# Designing a minibinder against an EFTu/EF1A C-terminal domain protein

The target is the translation elongation factor EFTu/EF1A C-terminal domain-containing protein from Allomuricauda.

Target sequence: MSIRIDFIAKVKFRTAKEGGRKSPAVEGYRPDLKFEFSESMFMAHQSWIEKDIVYPGDEIHARVTLASPHLLANKLAIGTGFTLNEGIYIVGYGQIEEIINPDLIKKV

Starting binder sequence: QEPKYYKLDYDENYLAYLFIDEDGSKTLYIQSKENPSDYVDYDVDDAIVTELDDGTLIIVYDGEEFIATKVGDNVYRIER

In silico complex, binder last:
Amino acid sequence: MSIRIDFIAKVKFRTAKEGGRKSPAVEGYRPDLKFEFSESMFMAHQSWIEKDIVYPGDEIHARVTLASPHLLANKLAIGTGFTLNEGIYIVGYGQIEEIINPDLIKKV
Amino acid sequence: QEPKYYKLDYDENYLAYLFIDEDGSKTLYIQSKENPSDYVDYDVDDAIVTELDDGTLIIVYDGEEFIATKVGDNVYRIER
């Protein structure tokens, strides 16, 4: 059964030495995303196009499903950057390459 | 360089992985299915992992032997 995809992003996971995850990211990975335009964090499920397990330091394409997409209505654009967060720790960085859910697209 | 992992099916409420790094170090990673942010990882470098020709996996750790049977693509069910 396919999961609804809100956008596709290029994501870089920090190495453990840089302060990122020590273990690989696996099925069900659901970090909080932080966008510069908001003080809030947004929980989002992700899976990856190139492989099933993502190791620290990897650069990869993620299919992102927002838990509450309505909170980001009209706020996103291709090129929008974000951090991946686990609590107070930044574990990676992402940049939107394609927006699938049109409700998210920033209005002029 | 050849990182390796086994997905372990031992409990319906948890995802479990045995990760083996390039240097042979081993991590047992356990993640809640209901809350994926709730996970633990253990250093199990001393574990001995043997794959048999029929796909059976034998894991020996801390004096205990665990036998796992292949049930999917790189998925092994721990026998009780």
């Amino acid at each position: 059964m396919s999961i609804r995809i809100d956008f596709i992003a290029k994501v870089k996971f920090r190495t453990a030495k840089e302060g990122g995850r020590k273990s690989p990211a696996v099925e069900g990975y659901r970090p909080d995303l932080k966008f510069e335009f908001s003080e809030s964090m947004f929980m989002a499920h992700q899976s990856w196009i190139e492989k099933d397990i993502v190791y620290p330091g990897d650069e990869i394409h993620a299919r992102v499903t927002l838990a509450s997409p309505h909170l980001l209505a009209n706020k996103l654009a291709i090129g929008t950057g974000f951090t991946l967060n686990e609590g107070i720790y930044i574990v990676g960085y992402g940049q939107i390459e394609e927006i699938i859910n049109p409700d998210l697209i920033k209005k002029v | 360089q050849e990182p390796k992992y086994y997905k372990l099916d031992y409990d319906e409420n948890y995802l479990a992985y045995l990760f083996i790094d390039e240097d042979g170090s081993k991590t047992l990673y356990i993640q809640s299915k209901e809350n994926p942010s709730d996970y633990v990882d253990y250093d199990v470098d001393d574990a001995i992992v043997t794959e048999l020709d029929d796909g059976t996996l034998i894991i020996v750790y801390d004096g205990e032997e665990f036998i796992a049977t292949k049930v999917g693509d790189n998925v092994y069910r721990i026998e009780r």

None of these binders has been made or assayed, so every structure and binding effect below is a prediction.

1. The first edit is S37L, in a binder loop where the serine only grazes target R30. The variant is a better predicted binder and becomes the working design. L37 packs against target Y29 and E86, and binder Y39 now rests on target R21. Leucine probably helps by reaching and burying surface that the short, polar serine leaves uncovered.

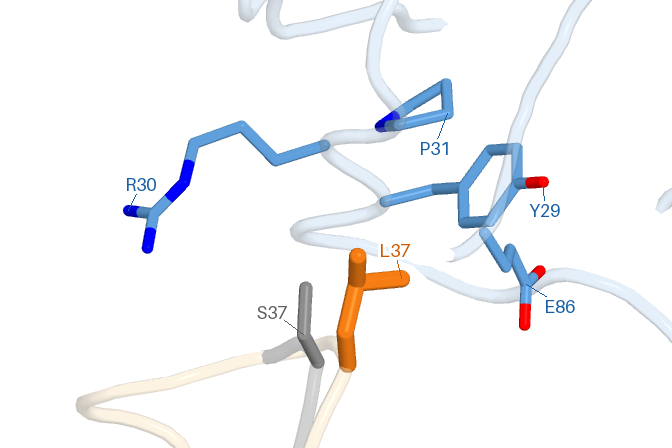
S37L beside target Y29, R30, P31 and E86, with the old side chain in gray, the new one in orange and target residues in blue. Here and below, any dashes link polar atoms that lie close in one sampled model; the discussion ignores those that don't recur across predictions.

2. T27I changes a threonine on the binder's third strand that brushes target S23. This variant is inferior by the score, and T27 stays. The isoleucine hardly reaches target K22, which forms a new salt bridge with binder D43. The edit may leave a hydrophobic group exposed with little to pack against.

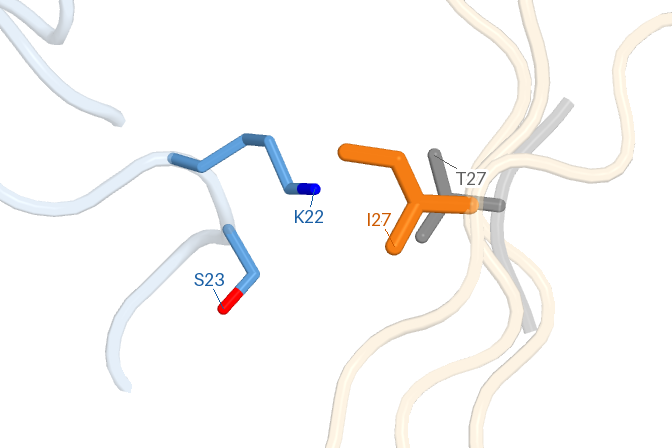
T27I with target K22 and S23.

3. L37K puts a positive charge in place of the leucine lying against target Y29 and E86. The result is a poorer predicted binder, so leucine remains. K37 forms a salt bridge with target D32 and packs on target M43. Binder Y29 gains contact with target V26, but target R21 loses its hydrogen bond with that tyrosine and its packing with binder Y39. The new charge pair apparently does not repay what is given up.

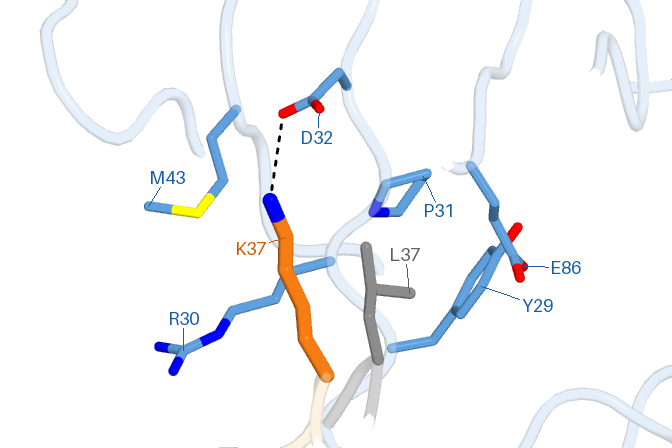
L37K with target Y29, R30, P31, D32, M43 and E86.

4. E34V replaces a binder loop glutamate that has only a glancing contact with target R30. The score is essentially unchanged, and the edit is not kept. Valine touches R30 just as lightly. Opposite charges need not form a useful pair merely by being near each other, and this glutamate seems to contribute little.

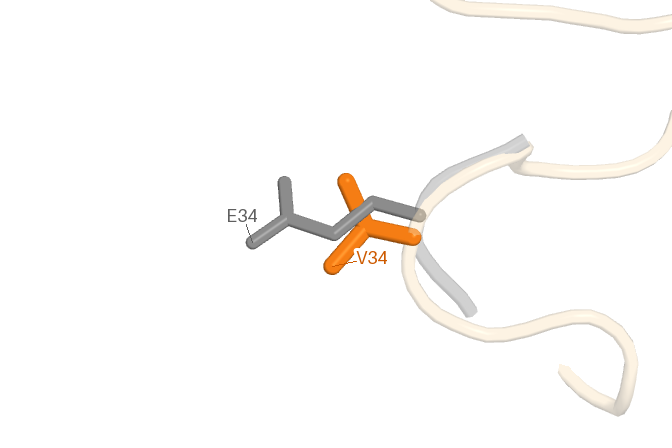
E34V, with no target residue close enough to be drawn.

5. F19E swaps an aromatic ring for an acid on the binder's second strand, where the phenylalanine packs against target P24. The variant is far inferior by the score and is dropped. Its position on the target is uncertain, so no new contacts can be trusted. Proline stacks well against aromatic faces, and a carboxylate is probably a poor substitute.

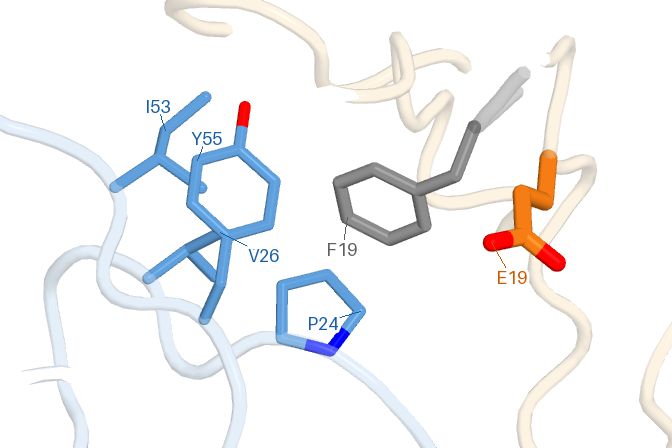
F19E with target P24, V26, I53 and Y55.

6. F19M exchanges the same ring, the partner of target P24, for a flexible nonpolar chain. This is a much poorer predicted binder, and F19 is retained. Again no reliable binding arrangement emerges. Hydrophobicity alone seems insufficient here, which suggests that the ring's breadth and rigidity matter.

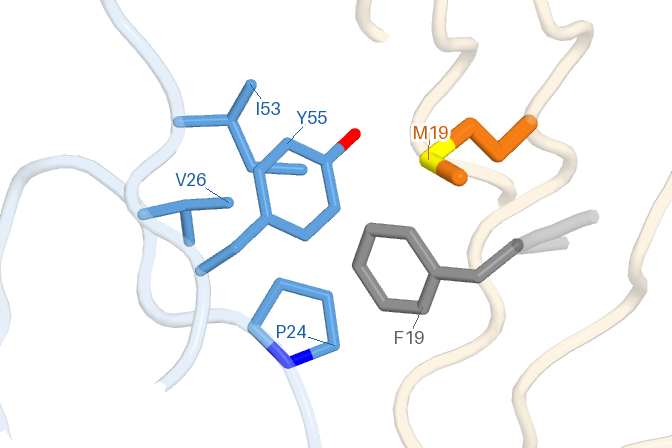
F19M with target P24, V26, I53 and Y55.

7. D41N removes the charge from an aspartate on the binder's fourth strand that hydrogen-bonds to target S23. By the score the variant is about level with the working design, which keeps D41. Asparagine makes the same bond, although binder P3 loses its packing on target Y55. The serine appears to need a hydrogen-bonding partner, whether charged or neutral.

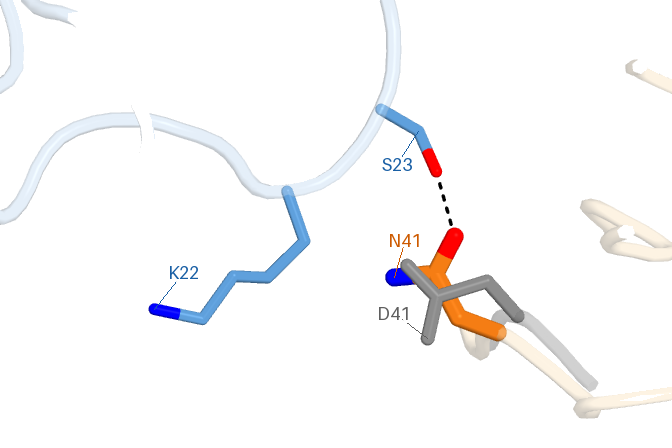
D41N with target K22 and S23.

8. L37V shortens the binder leucine that packs on target Y29 and E86. Predicted binding is much poorer, and the edit is discarded. V37 merely skims target R30, while binder Y29 gains packing on target V26 and binder N35 hydrogen-bonds to R30. Valine branches close to the backbone and, like the original serine, probably lacks the reach to cover leucine's patch.

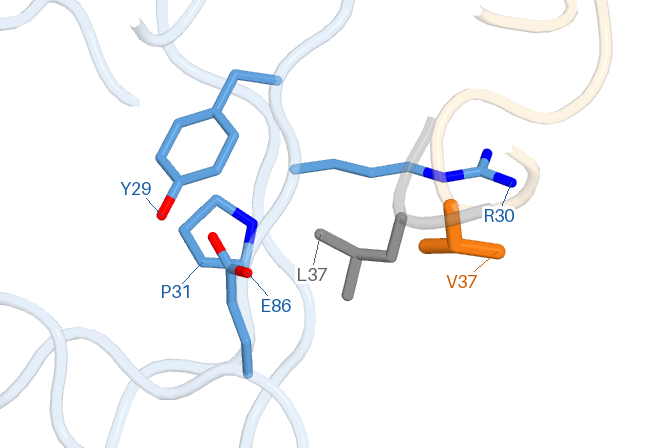
L37V with target Y29, R30, P31 and E86.

9. F19G removes the binder side chain that sits on target P24 altogether. The variant proves far inferior by the score and is set aside. It cannot be placed on the target with confidence. Glycine offers no side chain to pack against the proline, and its flexibility may also loosen the strand.

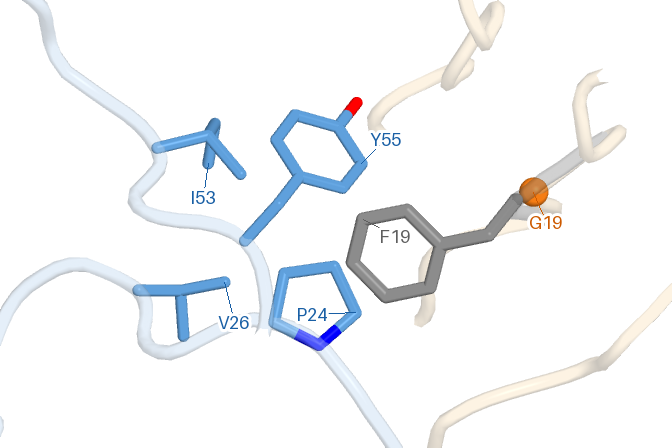
F19G, with the variant laid onto the earlier design's pose, beside target P24, V26, I53 and Y55.

10. Y17L alters another residue of the binder's second strand, a tyrosine that lies against target V26 and I53. A much poorer predicted binder results, so Y17 stays. The modelled complex is too uncertain to show what leucine touches. Although leucine suits nonpolar neighbors chemically, it may be too short or the wrong shape to replace the flat ring.

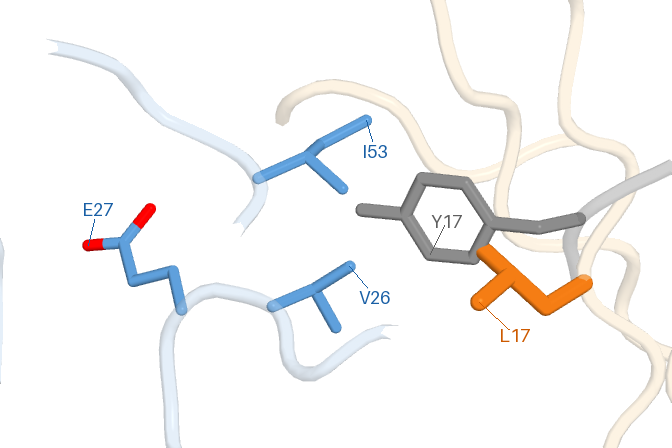
Y17L with target V26, E27 and I53.

11. L15V trims a leucine on the same strand that packs against target E27. The variant is inferior by the score and is not carried forward. V15 only brushes target V26 and E27. Elsewhere, binder E34 gains a backbone hydrogen bond with target R30, and binder L37 packs on target P31. A glutamate has nonpolar carbons as well as a charged tip, and leucine probably covers them better than valine can.

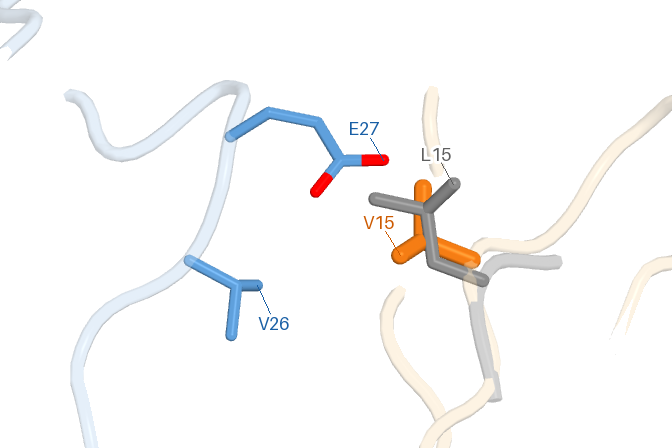
L15V with target V26 and E27.

12. F19S places a small hydroxyl side chain where the binder's ring meets target P24. It is a far poorer predicted binder, and the working design is unchanged. No dependable pose is found. With acidic, flexible nonpolar, absent and small polar side chains all faring similarly, the likeliest common cause is loss of the aromatic ring.

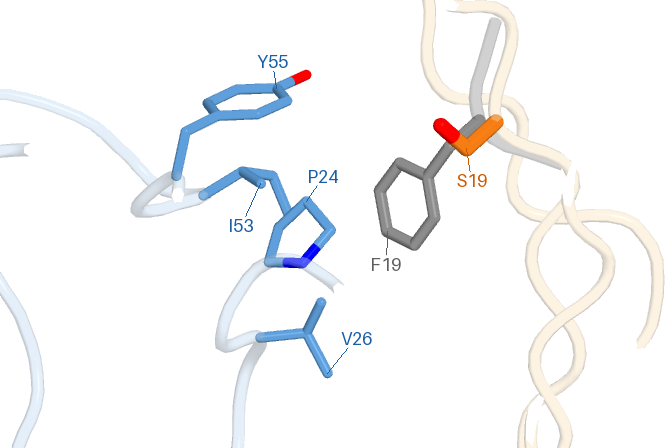
F19S, with the variant laid onto the earlier design's pose, beside target P24, V26, I53 and Y55.

13. P36H replaces the binder loop proline that nestles against target G28 and R30. By the score this variant is far inferior, so proline is kept. The prediction settles on no convincing pose. Glycine lets a compact partner approach the target backbone closely, and histidine may fit that space badly while also giving up proline's restraint on the loop.

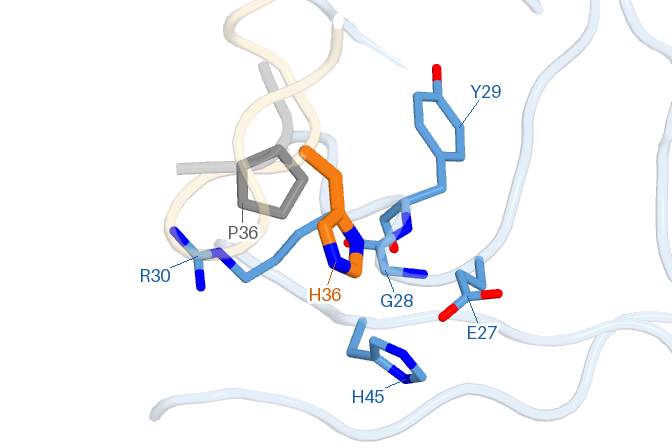
P36H, with the variant laid onto the earlier design's pose, beside target E27, G28, Y29, R30 and H45.

14. P3K changes a proline near the binder's N-terminus that packs on target Y55. The variant is superior by the score and becomes the working design. K3 still packs on Y55, while target I53 trades its contact with binder Y17 for one with binder F19. Lysine's long chain may lie well along the tyrosine ring, or removing proline may let the strands settle differently. The contacts do not separate these explanations.

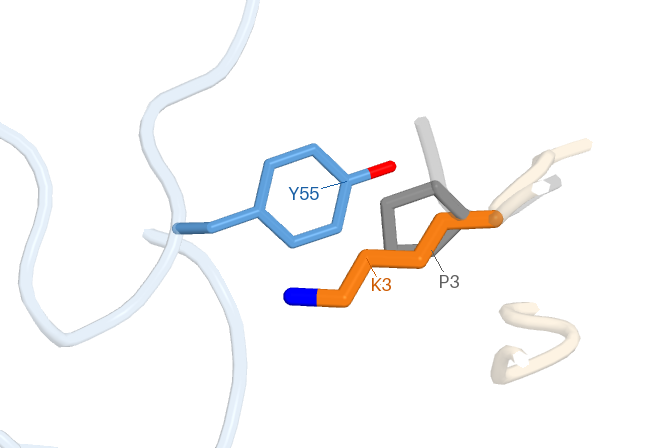
P3K with target Y55.

15. A16I enlarges an alanine on the binder's second strand that has no lasting contact with the target. This gives a better predicted binder, and I16 joins L37 and K3 in the working design. The isoleucine makes no steady target contact either, so contacts do not explain the gain. Strand side chains alternate between faces, and a strand-favoring isoleucine may support L15 and Y17 from behind.

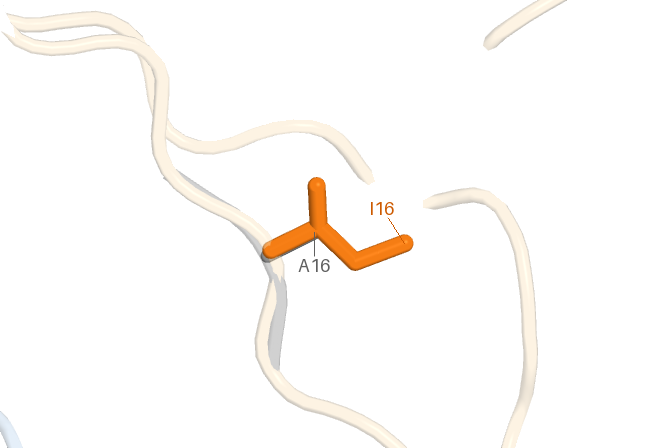
A16I, with no target residue close enough to be drawn.

16. Y29T shrinks the tyrosine on the binder's third strand that hydrogen-bonds to target R21 and packs on target S23. The variant is a much poorer predicted binder and is rejected. T29 scarcely meets S23, and the losses spread: binder K7 and L15 lose their contacts with target E27, and binder Y17 leaves target V26. Binder F19 does gain packing on target Y55. The tyrosine probably helps seat the whole sheet against this target loop.

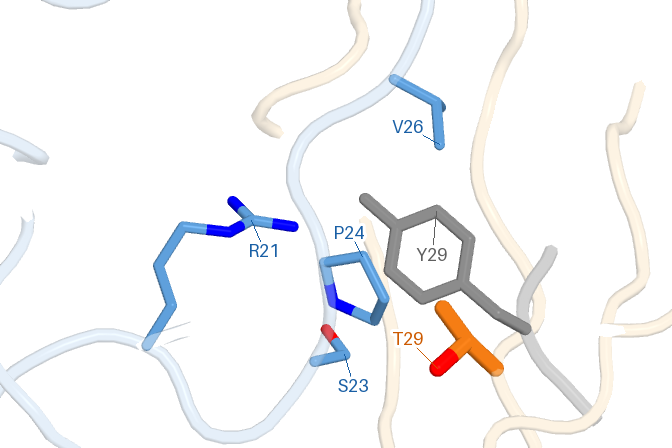
Binder Y29T with target R21, S23, P24 and V26.

17. P36E puts an acid in place of the binder proline resting on target G28 and R30. The outcome is far inferior by the score, and P36 stays. Yet E36 keeps the packing on both residues and adds a salt bridge to R30, so the contacts do not account for the drop. Since histidine also fares badly, proline's control of the loop's shape is a plausible shared explanation.

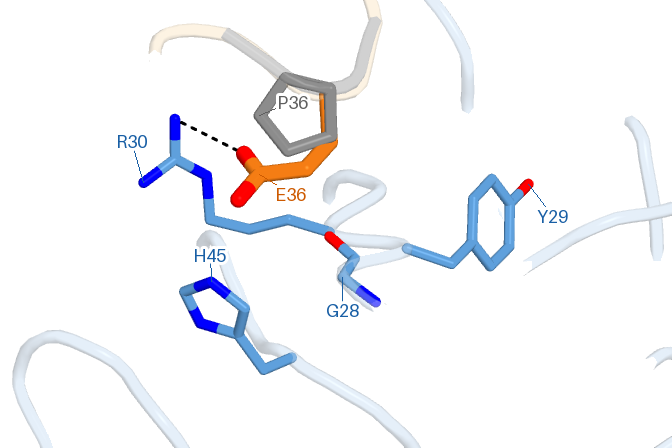
P36E with target G28, Y29, R30 and H45.

18. L37Y brings an aromatic ring to the binder position that packs on target Y29 and E86. It makes a far poorer predicted binder, so leucine is retained. Y37 hydrogen-bonds to the backbone of target R30 and still packs on E86, but no longer on target Y29. Binder Y39 loses both its packing on target R21 and its hydrogen bond to E86. The larger ring probably disturbs this neighbor and fits the site less well.

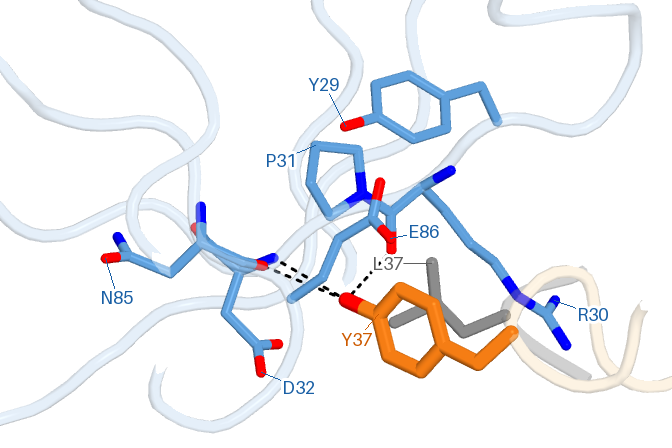
L37Y with target Y29, R30, P31, D32, N85 and E86.

The best design overall is variant 15, which carries S37L, P3K and A16I. It is a far better predicted binder than the starting design, and its interface is modelled with confidence.

Final binder sequence: QEKKYYKLDYDENYLIYLFIDEDGSKTLYIQSKENPLDYVDYDVDDAIVTELDDGTLIIVYDGEEFIATKVGDNVYRIER

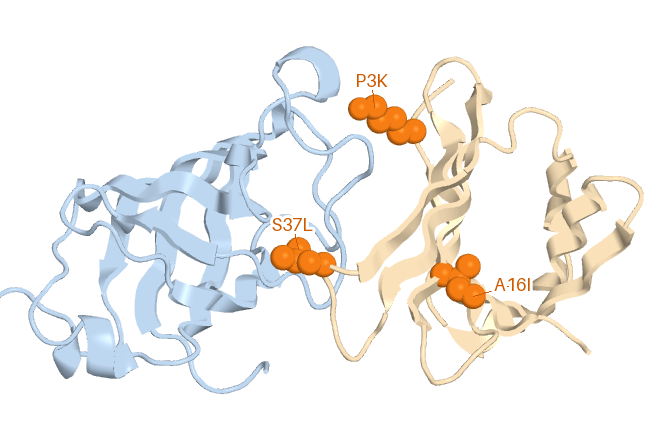
The final complex, with the target in pale blue, the binder in pale orange and the side chains that differ from the start as orange spheres.

The predictions favor a binder that lays its sheet against the target loop running from R21 to R30, with aromatic residues carrying much of the interface. Binder F19 covers target P24, V26 and I53, binder Y17 packs on V26, and binder Y29 meets R21 and S23. Every replacement tried at these positions is much poorer in predicted binding, though none of them is aromatic.

In the binder loop, the predictions favor proline at 36, against target G28 and R30, and leucine at 37, against target Y29 and E86. Leucine outperforms shorter, charged and aromatic alternatives there, and is compatible with binder Y39 contacting target R21 and E86. Leucine is also preferred to valine at 15, beside target E27. Lysine at 3, on target Y55, and isoleucine at 16, with no steady target contact, each improve predicted binding.

In the final model, binder K7 forms a salt bridge with target E27, Q31 bonds to that residue's backbone, and Y5 packs on target I53, but these positions go untested. Binder position 41 accepts aspartate or asparagine opposite target S23, and position 34 accepts glutamate or valine. The predictions argue against removing the aromatic rings, shortening the leucines, placing isoleucine at 27, or trading P36 or L37 for a residue that offers a new salt bridge.